The target is pyridoxamine 5'-phosphate oxidase from an unclassified Mycobacterium, and the sequence used here may be a single domain of it.

Target sequence: MTDNEAWDMIAAARSGVLTTLRRDGRPVPLPVWHVTDHEAIYVQTPSRSKKLRRIAHDPRGSFLVEEGAAWAELRAVVLPVQCRTLTDVAQSAERLAAIAEKYADHTISAELLPPPVAANYADMVVVELVPDGPPLSWNNAALLGK

The binder is a 74-residue miniprotein that starts as: QIKLDFDTLLKMVYNFLDVDDDDDESIFSDDELIKQIEELIEAFEEHSDGGKLTPSRKEYIRFIVKEWLEERHQ

Here is the predicted structure of the unmutated complex.
């Protein structure tokens, strides 16, 4: 898969997995919602999430998108990243709005959630993922098409 | 209508569990955390186009919660 094709797949994916690192180096993969812009990935997460503390300690991570049910359909992109919590209010609001637009069909109203869960999601932060190397990609359909 | 799918529920579960206060004590006791996850499952089943989750999907969520709680106490 070309780098452009890899970025197209990242942009189109509904769910990605962000892996961040504990202090002892153990990886913690979590599914997140994201958007892309100019070869960067923007992820929203609750302000109290542990991933923010992990990123503050060690900004390295990886971002995975994948699709396909059968072996012949499997496609994936893994992108090594450096993670940075955005603090600029205007940039953060812009990215949160873009994420809200992308995922509008997949949300639940806060009053339908248990109150502690709703409170957790009331205060969202944006994490910027900047490439730390080229995307690694896998596309089994391309292997068979030759 | 809002489309609620299992992947969305998993995202909510994982990210709720990832919320932790590192002040020597967790925000929720183990029993309170389990209760909140069960209530989230019920809310999902009530409002999802897919309806009730299969027993295996519920067991998977409960397994995730159990593994998280065991790691919390290390």
């Amino acid at each position: 898969m070309t780098d452009n094709e890899a970025w197209d797949m990242i942009a189109a994916a509904r769910s990605g997995v962000l892996t961040t690192l504990r202090r002892d180096g153990r990886p913690v993969p979590l599914p997140v919602w994201h958007v892309t812009d100019h070869e960067a990935i923007y992820v929203q997460t609750p302000s109290r999430s542990k991933k923010l503390r992990r990123i503050a300690h060690d900004p390295r991570g990886s971002f995975l998108v994948e699709e396909g049910a059968a072996w012949a359909e499997l496609r994936a992109v893994v992108l090594p990243v450096q993670c940075r919590t955005l603090t600029d209010v205007a940039q953060s609001a812009e990215r949160l709005a873009a994420i809200a637009e992308k995922y509008a069909d997949h949300t639940i109203s806060a009053e339908l959630l248990p109150p502690p869960v709703a409170a957790n999601y009331a205060d969202m932060v944006v994490v910027e993922l900047v490439p730390d190397g080229p995307p690694l990609s896998w596309n089994n359909a391309a292997l068979l098409g030759k | 209508q809002i489309k609620l799918d299992f992947d969305t529920l998993l995202k909510m579960v994982y990210n709720f569990l990832d919320v932790d206060d590192d002040d020597d004590e967790s925000i929720f006791s183990d029993d309170e955390l389990i209760k909140q996850i069960e209530e989230l499952i019920e809310a999902f089943e009530e409002h999802s186009d897919g309806g009730k989750l299969t027993p295996s999907r519920k067991e998977y969520i409960r397994f995730i919660v159990k593994e998280w709680l065991e790691e919390r106490h290390q």

The site on the target includes a largely nonpolar stretch of strand (L30, P31, V32), a basic loop and helix (R48 to R54), and a mixed loop and helical segment from D105 to Y121. Every structure and binding outcome described here is a computational prediction, with no measurement behind it. Each design is made from, and compared with, the best design so far.

## Design 1: I2K and F28Y

When I2K and F28Y are introduced into the starting binder, predicted binding is essentially unchanged. The starting binder has no reliably modelled position on the target, so there are no earlier contacts to compare. Both mutations lie in loops: K2 grazes target D105, and Y28 rests on target P116. Neither is kept.

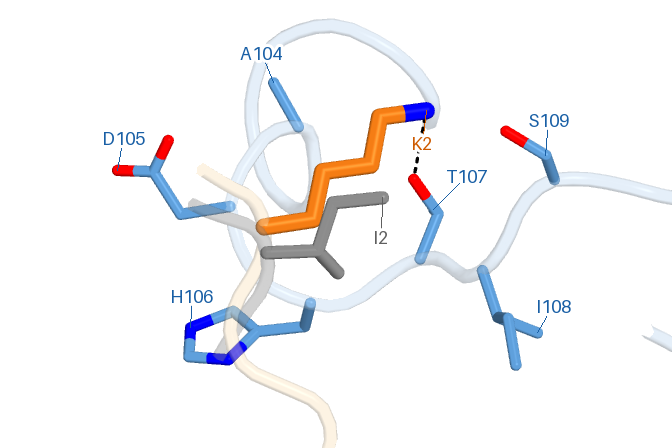
I2K near target D105 to I108, with the old side chain in gray, the new one in orange and target residues in blue. These views use one predicted model apiece and draw its polar contacts as dashes; some don't hold up in repeat predictions, and the text doesn't count them.

## Design 2: K11L

With K11L in place, predicted binding is far stronger than for the starting binder. The model now finds a definite pose, in which L11, on helix 1, packs against target P31, V32 and W33. Burying a charged lysine on this nonpolar patch would be costly, which probably explains why leucine suits it. This becomes the best design so far.

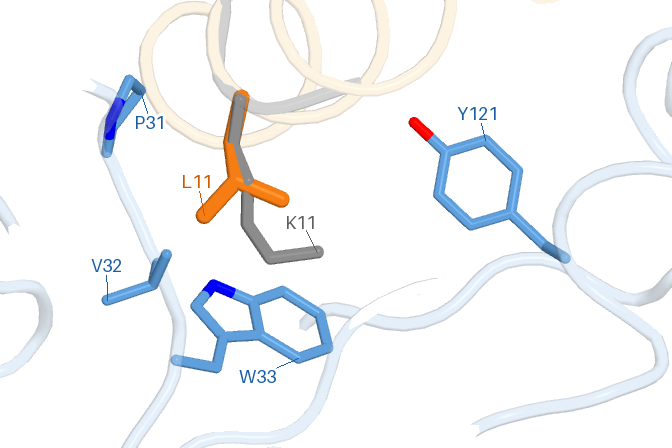
K11L beside target P31, V32, W33 and Y121.

## Design 3: D18E and W68F

Introduced together, D18E and W68F leave predicted affinity about the same. On helix 1, E18 repeats the contacts of D18: packing on target L30 and K50, hydrogen bonds to S49, K50 and K51, and salt bridges to K51 and R54. Either acid appears to suit this basic region. On helix 3, F68 gives up the tryptophan's packing on target L30 and only brushes K50. The pair is not kept.

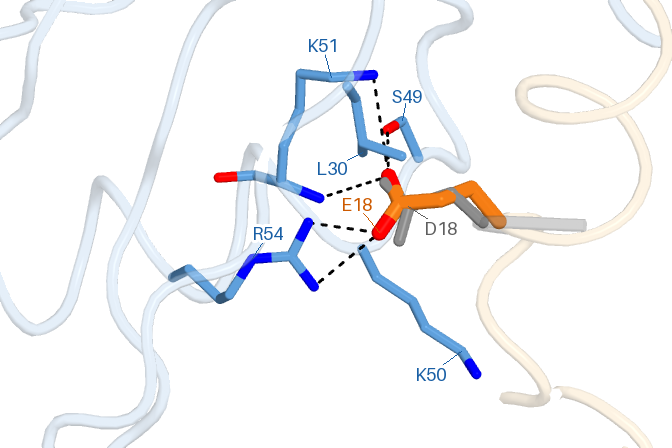
D18E among target L30, S49, K50, K51 and R54.

## Design 4: L11M and E71M

Once L11M and E71M are made, the binder is predicted to hold the target more loosely. M11 covers the same target residues as leucine, while M71, on helix 3, loses the glutamate's salt bridge to target R26. Binder F16, D22 and L40 also lose contacts. Either the more flexible methionine at 11 or the missing charge could be responsible, and both mutations are discarded.

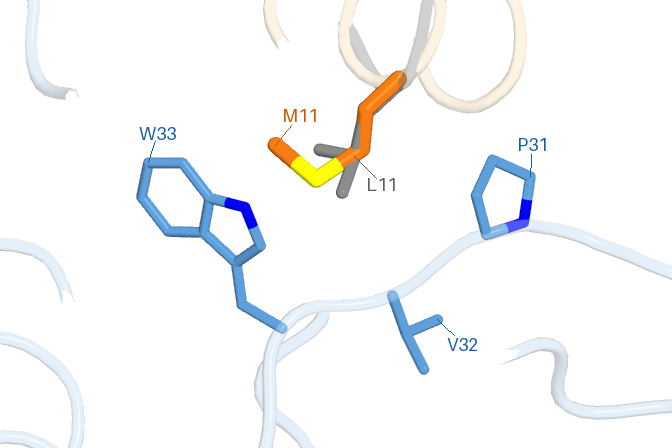
L11M against target P31, V32 and W33.

## Design 5: V19M and E71M

For V19M with E71M, the prediction flags little or no change in affinity. In the loop after helix 1, position 19 trades packing on target R48 for packing on N120. The salt bridge to target R26 disappears again, which hints that it is dispensable and that L11M was the costlier mutation in design 4, although M19 could be compensating here. Neither mutation is kept.

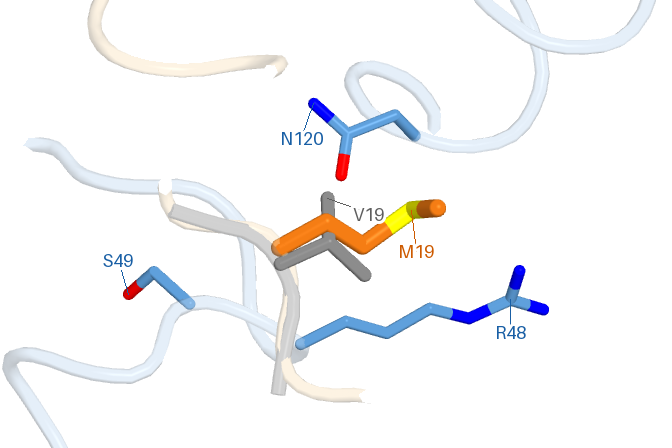
V19M near target R48, S49 and N120.

## Design 6: D18S and D20N

When D18S and D20N are introduced, predicted binding is greatly weakened. The binder no longer settles into a dependable pose. Gone are the network around D18 and the contacts of loop residue D20, which had a backbone hydrogen bond with target R48, packing on K50 and R53, and a salt bridge to R53. Removing two negative charges opposite so basic a surface is the likely cause, though their shares cannot be separated here. Both aspartates stay.

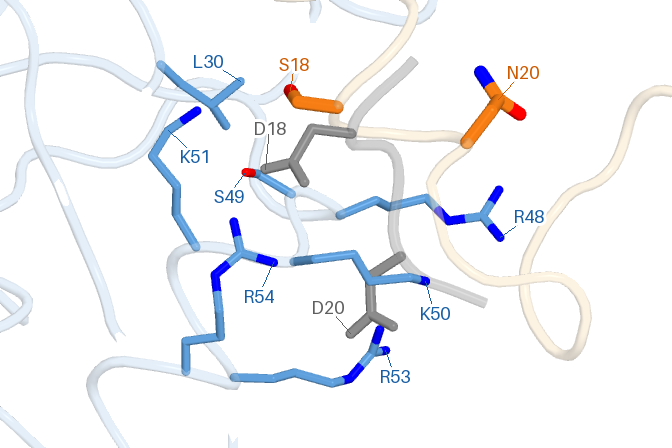
D18S and D20N with target L30, R48 to K51, R53 and R54.

## Design 7: V19I and F63D

With V19I and F63D in place, predicted binding is about the same as for the best design so far. I19 retains the valine's packing on target R48 and extends to P46 and N120, while binder F16 loses target N120 and binder L40 loses target V117. Position 63, on helix 3, makes no lasting target contact as either residue. The pair is dropped.

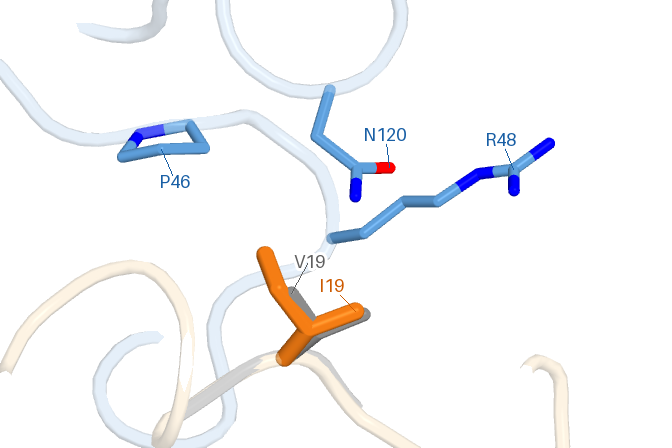
V19I among target P46, R48 and N120.

## Design 8: V19W and D20Y

Together, V19W and D20Y conserve the predicted affinity. W19 packs on target R48 and N120, so this loop position has room for a large ring. Y20 loses the salt bridge to target R53 but preserves the packing and the backbone hydrogen bond with R48. The charge at 20 therefore seems replaceable, pointing to D18 as the more important acid in design 6. Neither mutation is kept.

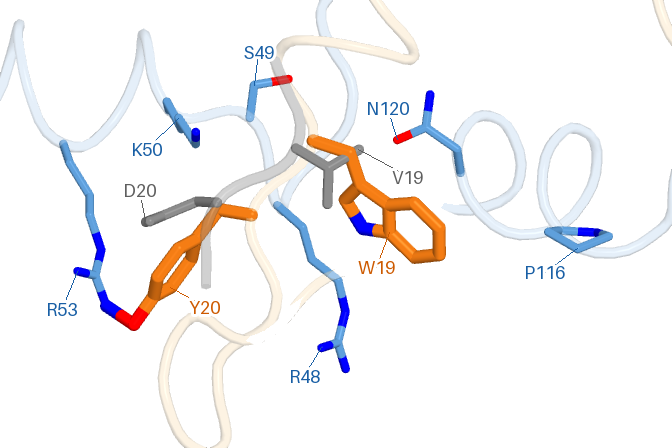
V19W and D20Y near target R48, K50, R53 and N120.

## Design 9: I2F and Y14I

Once I2F and Y14I are made, the binder is expected to bind more loosely. In the N-terminal loop, I2 packed on target T107 and I108, but F2 touches only I108. On helix 1, Y14 covered target L30 and P31, but I14 touches only P31. Both mutations shrink the contact surface, so either may contribute, and both are discarded.

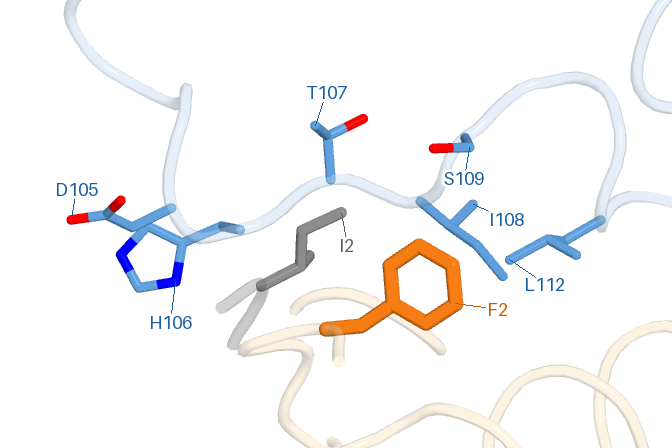
I2F beside target T107 and I108.

## Design 10: F16T and L40V

For F16T with L40V, the prediction flags a loss of affinity. F16, on helix 1, packed on target V117 and N120, whereas T16 offers only a hydrogen bond to Y121. On helix 2, V40 still meets target V117 but no longer reaches P114. The smaller side chains probably leave this largely nonpolar surface poorly covered, despite new packing by binder Q36 on target V117. The pair is dropped.

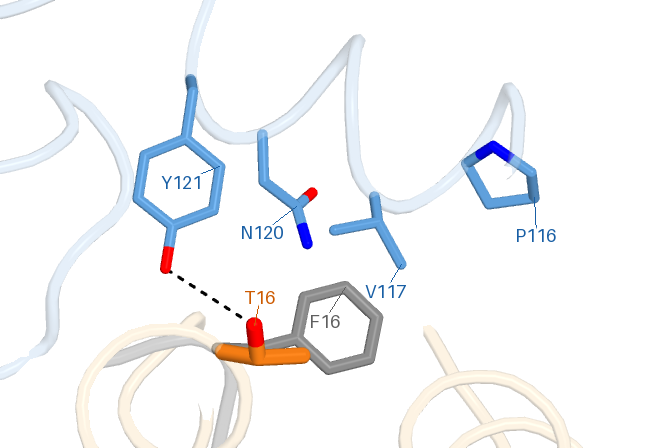
F16T near target P116, V117, N120 and Y121.

## Design 11: I2N and E71K

When I2N and E71K are introduced, predicted binding is weakened. N2 only skims target A104, D105 and T107, where isoleucine packed on T107 and I108. K71 loses the salt bridge to target R26 and places a positive charge where a negative one was. Lost packing and charge repulsion are both plausible causes, and neither mutation is kept.

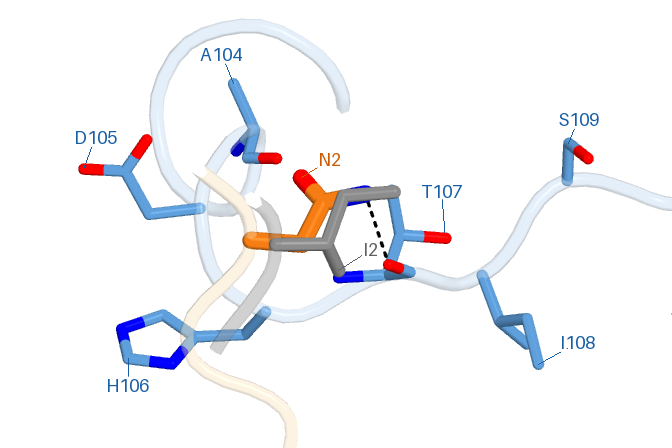
I2N along target A104 to S109.

## Design 12: M12R and I27M

With M12R and I27M in place, predicted binding is weaker than for the best design so far. On helix 1, R12 retains the methionine's contacts with target Y121 but loses L113, perhaps because a charged tip fits poorly among nonpolar residues. In the loop, M27 loses the isoleucine's packing on target R48. Binder N15 and F16 also lose contacts with target Y121. Both mutations are discarded.

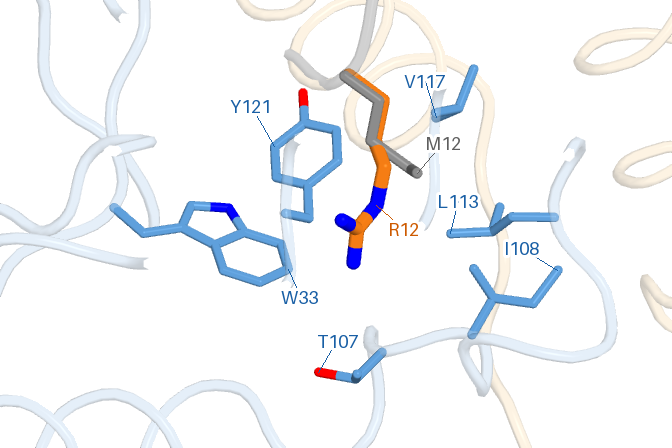
M12R among target I108, L113, V117 and Y121.

## Design 13: Y14N and I34V

Introduced as a pair, Y14N and I34V leave predicted affinity where it was. N14 still packs on both target L30 and P31, unlike the isoleucine of design 9, so an aromatic ring seems unnecessary here. Position 34, on helix 2, has no steady contact with the target before or after. The pair is not carried forward.

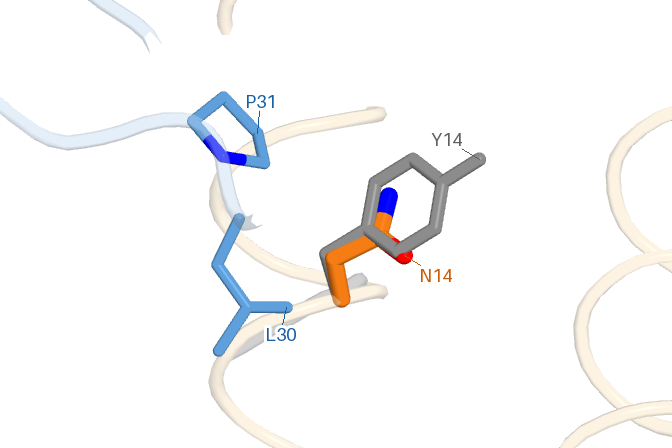
Y14N against target L30 and P31.

## Design 14: D21N

Once D21N is made, the binder is predicted to bind as before. This loop residue only brushes the target, at R53 as aspartate and at R48 as asparagine, which may be why its charge matters so little. Binder L40 loses target V117 here too, so that loss alone need not signal weaker binding. D21 stays.

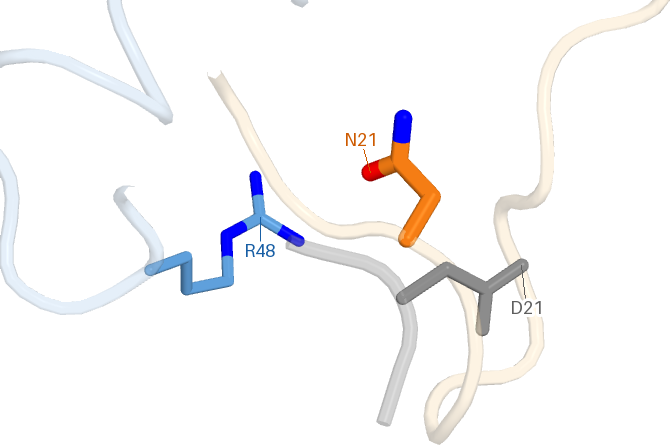
D21N near target R48.

## Design 15: Q1S and Q36T

For Q1S with Q36T, the prediction flags a gain in affinity. At the N-terminus, S1 lightly touches target T107, where glutamine had no stable contact. On helix 2, T36 packs on target P116 just as Q36 did. Binder M12, N15 and F16 actually lose contacts with target Y121 or N120, so the contacts do not explain the gain. Both mutations join the best design so far.

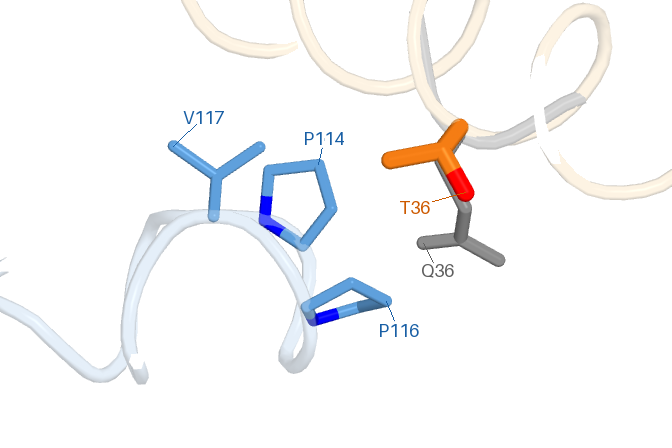
Q36T near target P114, P116 and V117.

## Design 16: K3I and D22E

When K3I and D22E are introduced, predicted binding is essentially unchanged. I3 loses the lysine's packing on target D105 but retains the backbone hydrogen bond with it, which needs no particular side chain. In the loop after helix 1, D22 only grazed target R53, and E22 makes no lasting contact. Neither is kept.

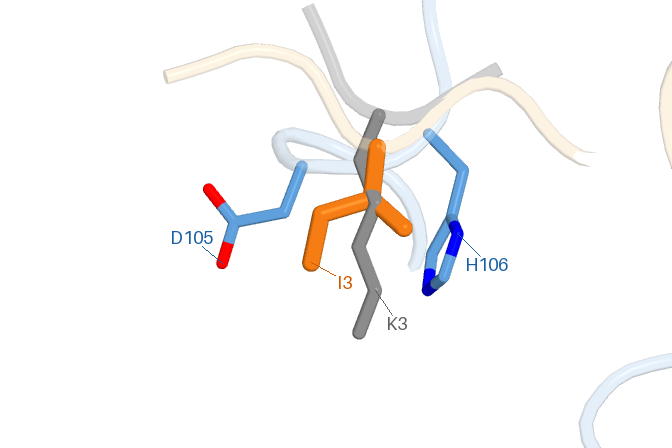
K3I beside target D105 and H106.

## Design 17: K3I

With K3I alone, predicted binding again matches the best design so far. This time the N-terminal loop shifts: I3 leaves target D105 to pack on I108, binder L4 moves the opposite way, and binder I2 forms a backbone hydrogen bond with target T107. The loop appears to have alternative arrangements of similar value. K3 stays.

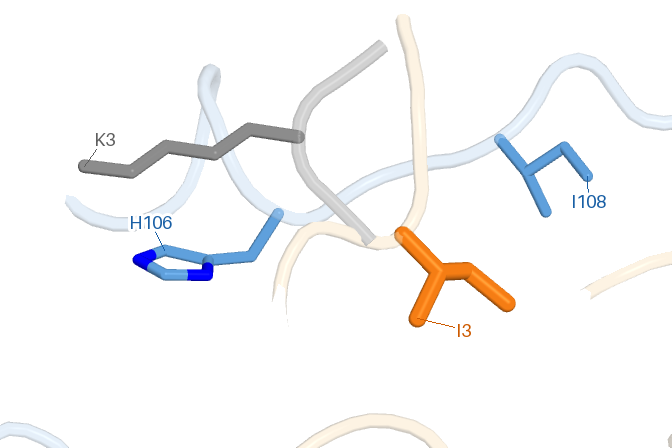
K3I near target H106 and I108, with the old binder laid onto the new pose.

## Design 18: D22E and L40I

Together, D22E and L40I compromise the predicted affinity. E22 only skims target K50 and R53. I40 touches target P114 and V117 as leucine did, but nearby binder T36 loses its packing on target P116. Since D22E was tolerated in design 16, L40I is the likelier cause, perhaps because branching close to the backbone alters how helix 2 sits. Both are discarded.

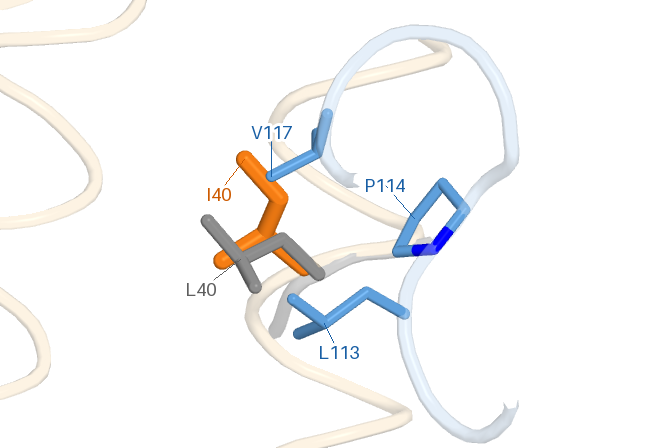
L40I against target L113, P114 and V117.

## Design 19: N15D and V19Q

Once N15D and V19Q are made, the binder is predicted to hold the target more tightly. On helix 1, N15 formed hydrogen bonds with target K51 and the backbone of P31. D15 instead makes a salt bridge to K51, packs on P46 and Y121, and forms hydrogen bonds with Y121 and, through its backbone, N120. Binder D18 gives up target K51 but retains R54.

Q19 replaces the valine's packing on target R48 with a hydrogen bond and also packs on N120. Elsewhere, binder D7 gains a salt bridge to target R14, and binder M12 reaches target I108. Better pairing of polar groups plausibly explains the gain, though neither mutation is tested alone. Both are kept.

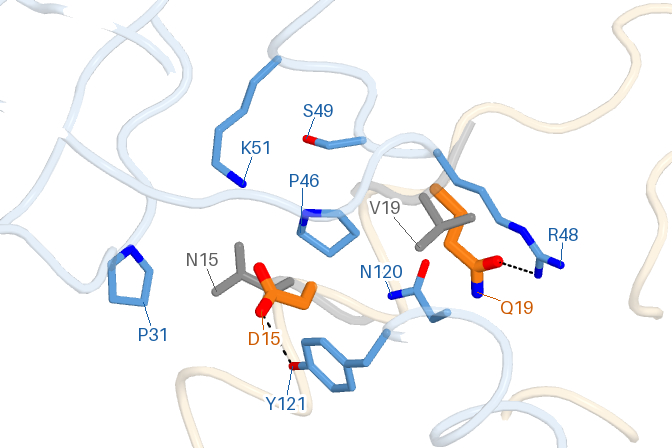
N15D and V19Q among target P31, P46, R48, K51, N120 and Y121.

## What this target wants

Design 19 is the best overall, carrying Q1S, K11L, N15D, V19Q and Q36T. Its interface is confidently modelled, and its predicted binding is far stronger than at the start.

Final sequence: SIKLDFDTLLLMVYDFLDQDDDDDESIFSDDELIKTIEELIEAFEEHSDGGKLTPSRKEYIRFIVKEWLEERHQ

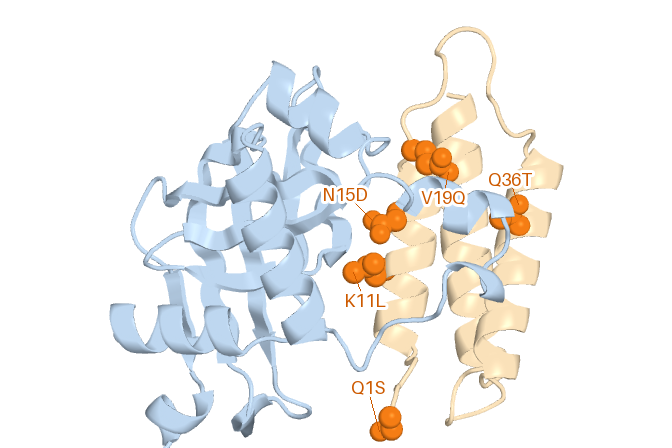
The final complex, with the target in pale blue, the binder in pale orange and the side chains that differ from the start as orange spheres.

The predictions favor an interface built on binder helix 1, with leucine at 11 against target P31, V32 and W33 as the clearest single gain. They also favor substantial nonpolar side chains at M12, F16 and L40, which together cover target I108, L113, P114, P116, V117 and Y121.

Facing the target's basic residues, the models favor acids: aspartate or glutamate at 18 for R54, and D15 for K51, paired with Q19 for R48. Binder D5 and D7 add salt bridges to target R14, as do binder D20 to target R53 and binder E71 to target R22. Binder positions 3, 19, 21, 34 and 63 appear tolerant.

The predictions argue most strongly against lysine at 11 and against neutralizing 18 and 20 together. With less certainty, since these mutations came in pairs, they disfavor methionine at 11, arginine at 12, a small residue at 16, valine or isoleucine at 40, and phenylalanine or asparagine in place of I2.